The starting design is a 90-residue minibinder that rests its strands, loops and second helix against a Kelch repeat-containing protein from Didymodactylos carnosus.

Target: MFDATVTQSLDQSDELYIVGGYTSSINKIWRKILKSDLKAKKNQWVELPNFTIPLHFASTHMGLSLYNKRLYMFSGQLDYGCGPATHACAYLNLKTMQWIKLPDLPEARYASRVIISNDFVHLFGGTKPDRITPAFDYWILNLNLTDEGWLNGPSMPETGDHG

Starting binder: GRRAHLVERADGSVQATVEPGFHDRRPGRTGFTFAAVVQLPGMSDKADEVERALERFVDRLAEADDEDEAQRALERLVDDLRAILAADDN

The binder's strands lie along target L64 to L66, its loop residue F22 sits among target H61, Y110, T127 and R131, and its second helix covers target L38, N43 and W45. All structures and outcomes here are computed, not measured, and real binding may differ.

Each variant is compared with the baseline, the best design so far. Residues belong to the binder unless marked as the target's.

Problem: T17 grazes target L64, and P41 has no steady partner. What do T17S and P41A do?

Solution: The pair is computed to be unfavorable. A41 reaches target Q12 and D14, but the second helix loses contacts with target L16 and W45, perhaps outweighing that gain.

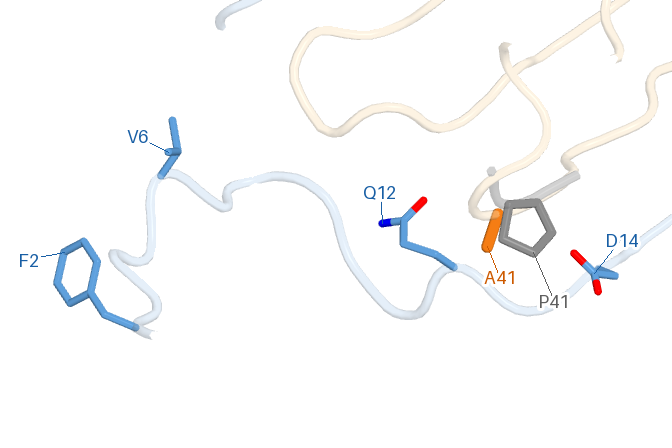
P41A near target Q12 and D14, with the old side chain gray, the new one orange and target residues blue. Each close-up shows one of several predicted models, with close polar atoms joined by dashes; the description keeps to bonds found in a majority of the models.

Problem: R25 has no steady contact, T30 brushes target T23 and S24, and L77 brushes target W45. How do R25K, T30I and L77F fare?

Solution: They are computed to be strongly unfavorable. No reliable pose emerges, so contacts cannot explain why.

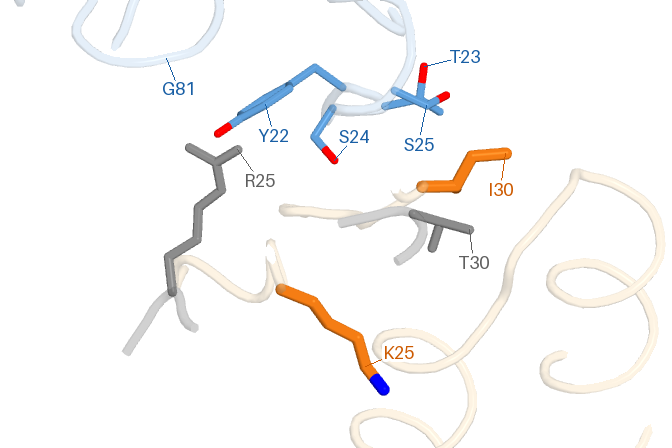
T30I and R25K, with target Y22 to S25.

Problem: Q39, on the third strand, only grazes target D14. Does Q39M help?

Solution: This swap is computed to be unfavorable. The binder shifts and M39 skims target Q8 and L66, while Q15 and V37 stop packing against that leucine, the likely cost.

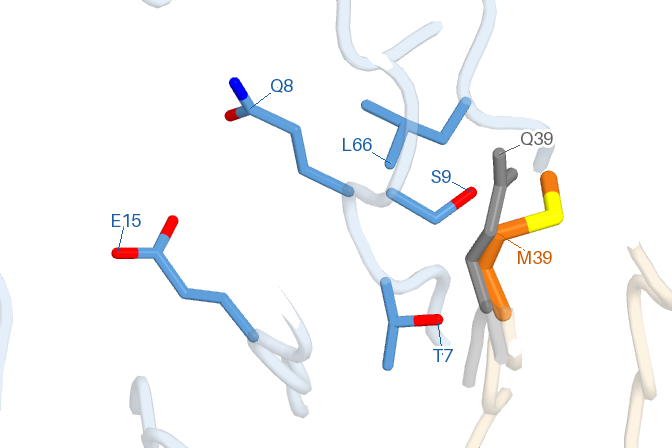
Q39M near target Q8, E15 and L66.

Problem: V14 is unengaged, T33 brushes target T60 and H61, and V78 rests on target L38, N43 and W45. What follows from V14L, T33W and V78E?

Solution: The variant is computed to be unfavorable. In a shifted pose, W33 meets target D3 and Y22, and E78 hydrogen-bonds to target S36 and W45 but leaves target L38. Partly burying a charge may be costly.

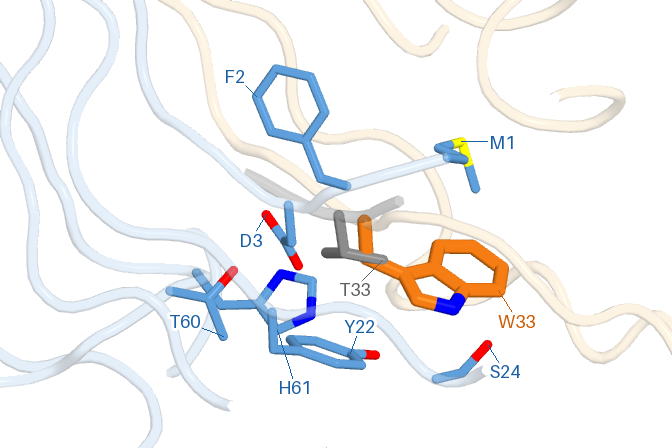
T33W among target D3, Y22, T60 and H61.

Problem: F34 touches target I18, and L81 touches target L16 and L38. What about F34M with L81I?

Solution: Though conservative, these swaps are computed to be unfavorable. The pose moves, and M34 keeps target I18 while I81 loses target L16, suggesting that shape matters alongside hydrophobicity.

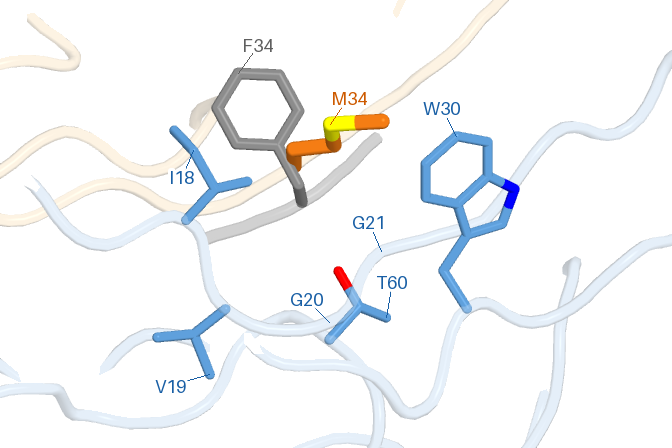
F34M beside target I18 and W30.

Problem: Q15 hydrogen-bonds to target S65 and L66, V37 leans on that leucine, and L40 lacks a steady partner. How do Q15Y, V37P and L40Q compare?

Solution: The combination is computed to be highly unfavorable, with no dependable pose. Proline may disrupt the strand, and tyrosine may not replace glutamine's bonds.

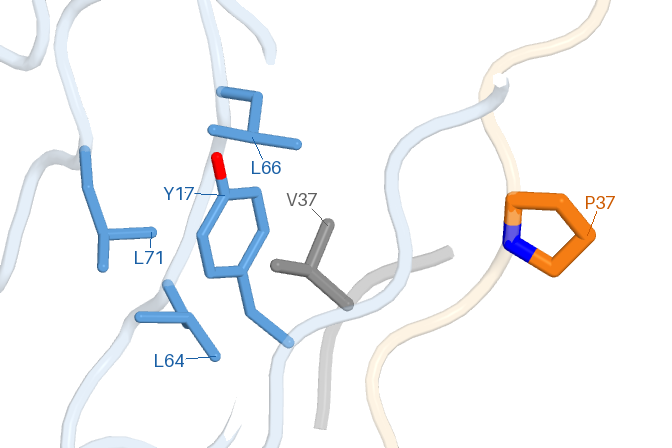
V37P near target Y17, L64 and L66, with the variant overlaid on the earlier pose.

Problem: Loop residue D24 makes no lasting target contact. What does D24P do?

Solution: It is computed to be favorable and enters the baseline. P24 packs against target I132 and makes a backbone hydrogen bond with target R131. Proline's ring may steady the loop in a suitable shape.

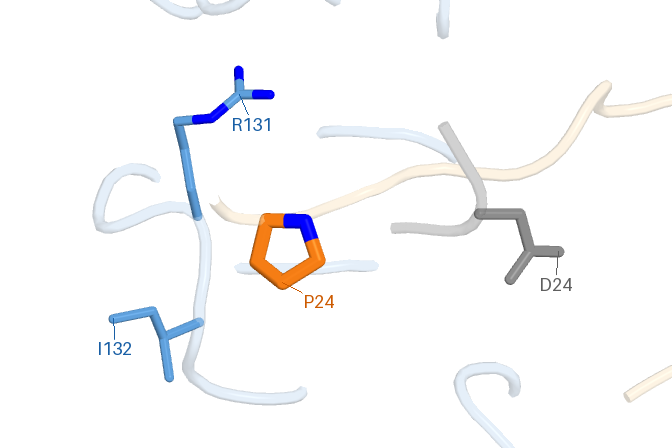
D24P beside target R131 and I132, with the old binder overlaid on the new pose.

Problem: A35 pairs its backbone with target Y17 and touches target L64. Is A35N an improvement?

Solution: The swap is computed to be unfavorable. N35 pairs with target V19 instead, bonds to target T60 and H61, and touches target M62. The second helix loses hydrogen bonds to target N43 and W45, possibly the greater effect.

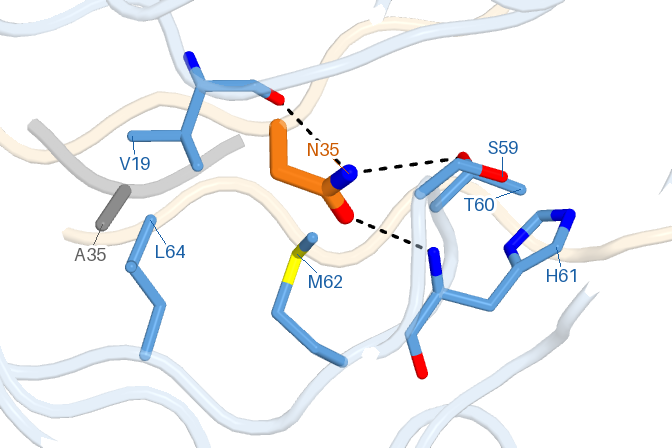
A35N among target V19, T60, H61 and M62, with the old binder overlaid on the new pose.

Problem: E19 hydrogen-bonds to target H61, F22 occupies its pocket, and E67 touches target I26 and forms a salt bridge with target K28. What comes of E19Q, F22M and E67M?

Solution: Together they are computed to be unfavorable. Q19 bonds to target M62's backbone instead, M22 keeps the same neighbors, and M67 moves to target W30. Losing either charge or the aromatic ring could be responsible.

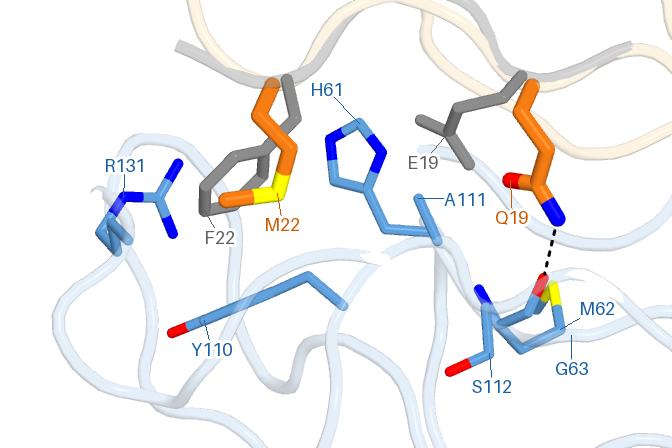
F22M and E19Q near target H61, Y110, A111 and R131.

Problem: S13, on the second strand, has no steady target partner. Does S13N matter?

Solution: It is computed to be strongly unfavorable. N13 is also unengaged, and R9 loses its bond to target L66, which hardly explains so large an effect.

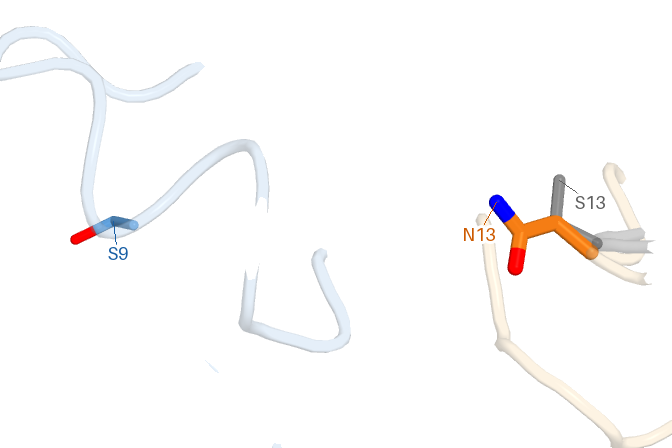
S13N with target S9.

Problem: L77 skims target W45, and D79 hydrogen-bonds to target N43. How do L77V and D79P fare?

Solution: This variant is computed to be unfavorable. V77 packs against target L16 and W45, but P79 merely touches target N43, and strand bonds to target S65 and L66 disappear. Proline probably strains the helix.

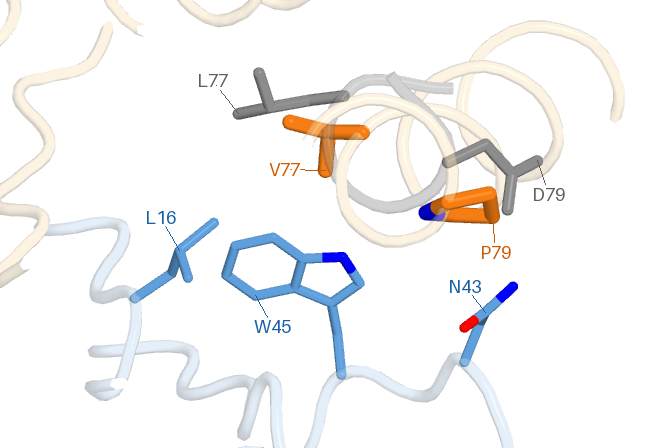
L77V and D79P near target L16, N43 and W45.

Problem: E19 contacts target H61 and A111, A35 contacts target Y17 and L64, and Q39 now touches target Q12. What happens with E19D, A35N and Q39R?

Solution: The set is computed to be favorable, and all three carry forward. D19 keeps its partners, N35 pairs with target V19, and R39 forms salt bridges with target D11 and E15, plus backbone bonds. Since A35N alone fared worse, arginine's fit to this acidic patch is a plausible explanation, though no variant isolates it.

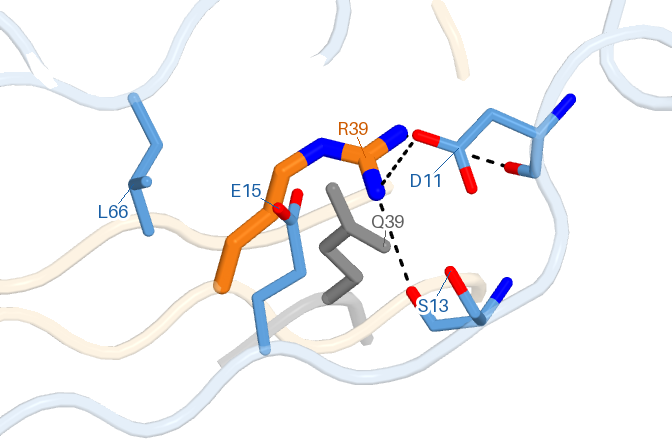
Q39R near target D11, S13 and E15, with the old binder overlaid on the new pose.

Problem: R9 now bonds to target I116's backbone, and D19 to target H61. What do R9D and D19M bring?

Solution: The result is computed to be unfavorable. D9 disengages, M19 retains only target A111, and R39 releases target D11 and S13. The lost polar contacts are the likely cause.

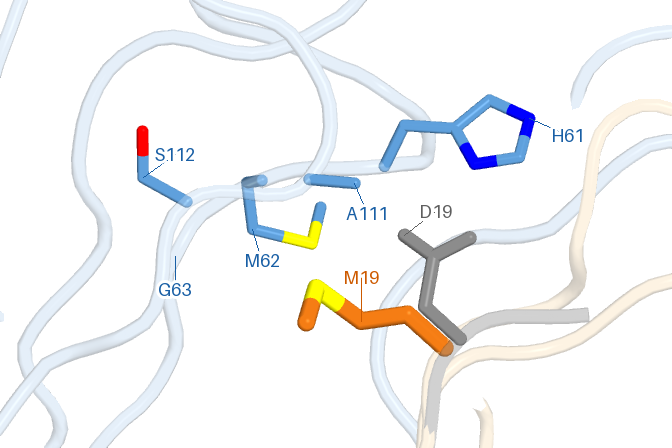
D19M beside target H61 and A111.

Problem: V37 pairs with target Y17 and touches target L64 and L66, while L85 rests on target L38. What about V37I and L85R?

Solution: Computed to be favorable, this pair joins the baseline. I37 keeps valine's contacts and adds target S65, while R85 forms a salt bridge with target D14. Fuller packing and charge pairing apparently outweigh T30's lost backbone bonds.

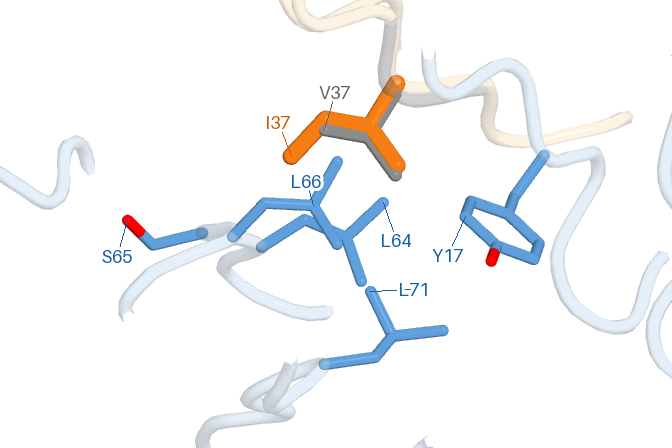
V37I against target Y17, L64, S65 and L66.

Problem: R9 bonds to target I116, P41 lies against target Q12 to D14, and E75 contacts target N43. How do R9L, P41S and E75D compare?

Solution: They are computed to be unfavorable. S41 bonds to target D14 and D75 to target W45, but L9 is unengaged and R82 stops packing against target L38. The new bonds may not repay those losses.

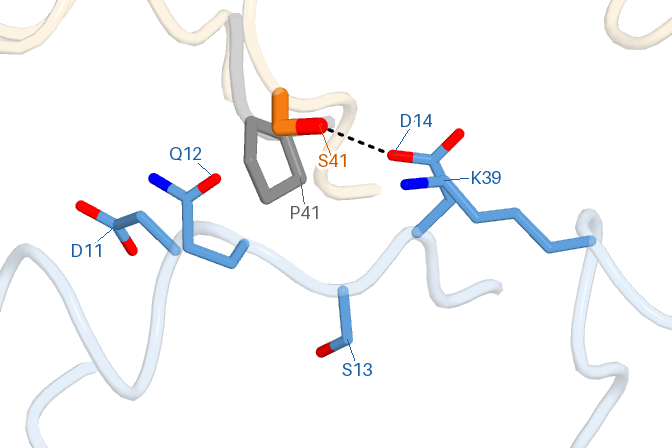
P41S near target Q12, S13 and D14.

Problem: T33 pairs its backbone with target Y22, while E49 and E67 currently lack steady contacts. What follows from T33S, E49D and E67P?

Solution: The variant is computed to be about neutral, so the baseline stays. S33 holds target Y22 as before, the other two remain unengaged, and F34 adds target G20. Backbone pairing presumably has little need of threonine's methyl group.

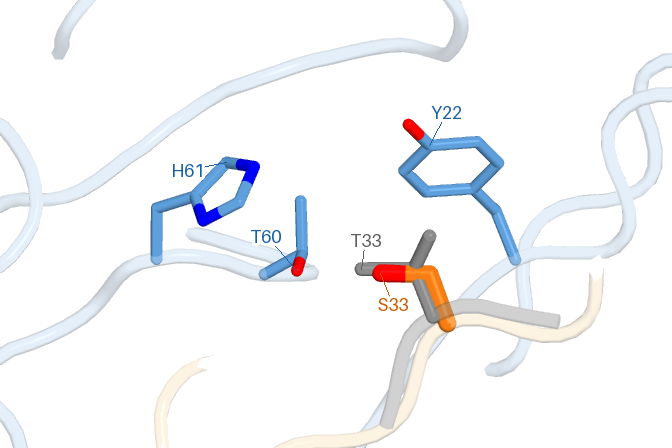
T33S with target Y22, T60 and H61.

Problem: H5 touches target R113, A36 grazes target Y17, I18 and L64, and I37 pairs with target Y17 while covering target L64 to L66. What do H5I, A36V and I37R do?

Solution: This set is computed to be strongly unfavorable. The binder shifts, I5 disengages, V36 meets target L16, and R37 pairs with target E15 instead. Contacts with target I115 and I116 vanish. A long, charged side chain may suit the leucine patch poorly and displace the strand.

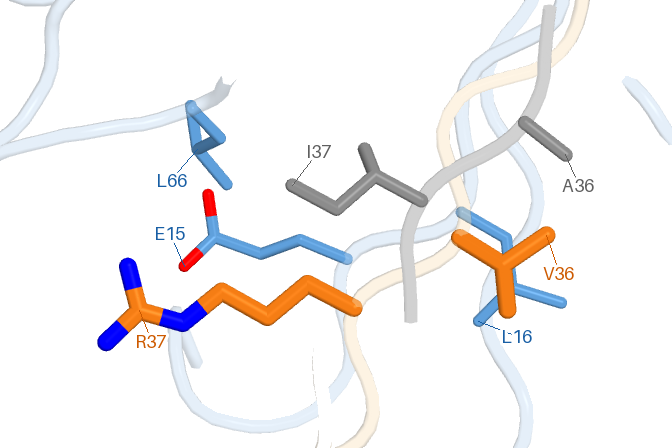
I37R and A36V near target E15, L16 and L66, with the old binder overlaid on the new pose.

The best design carries E19D, D24P, A35N, V37I, Q39R and L85R. It is computed to be far more favorable than the start, with a confidently predicted interface.

Final binder: GRRAHLVERADGSVQATVDPGFHPRRPGRTGFTFNAIVRLPGMSDKADEVERALERFVDRLAEADDEDEAQRALERLVDDLRAIRAADDN

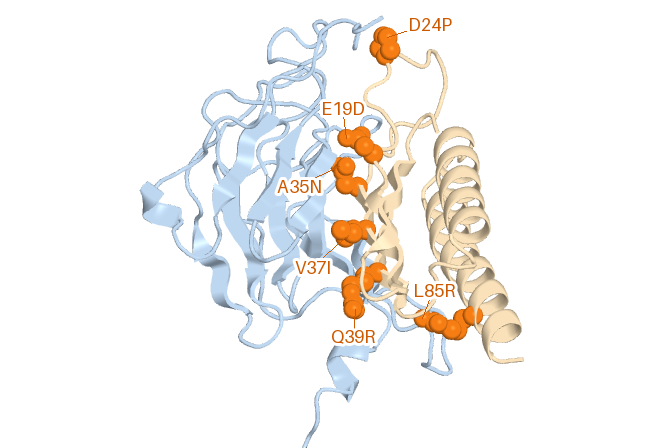
The final complex, with the target pale blue, the binder pale orange and side chains that differ from the start as orange spheres.

The predictions favor a binder whose third strand pairs its backbone with target E15, Y17 and V19, with a branched hydrophobic residue at position 37 against target L64 and L66. They favor designs with arginines at 39 and 85 facing target E15 and D14, although both arrived with other swaps. In the loop, the preferred pattern is an acid at 19 for target H61, phenylalanine at 22 and proline at 24, the only gain shown by a lone swap.

Nonpolar F34, L74, V78 and L81 cover target L16, I18, L38 and W45, while R9, Q15, D79 and R82 supply hydrogen bonds. The predictions disfavor variants that put charge at 37 or 78, put proline at the contacting positions 37 or 79, replace R9 or place asparagine at 13. New contacts do not ensure a better prediction, especially when the pose shifts or established contacts give way.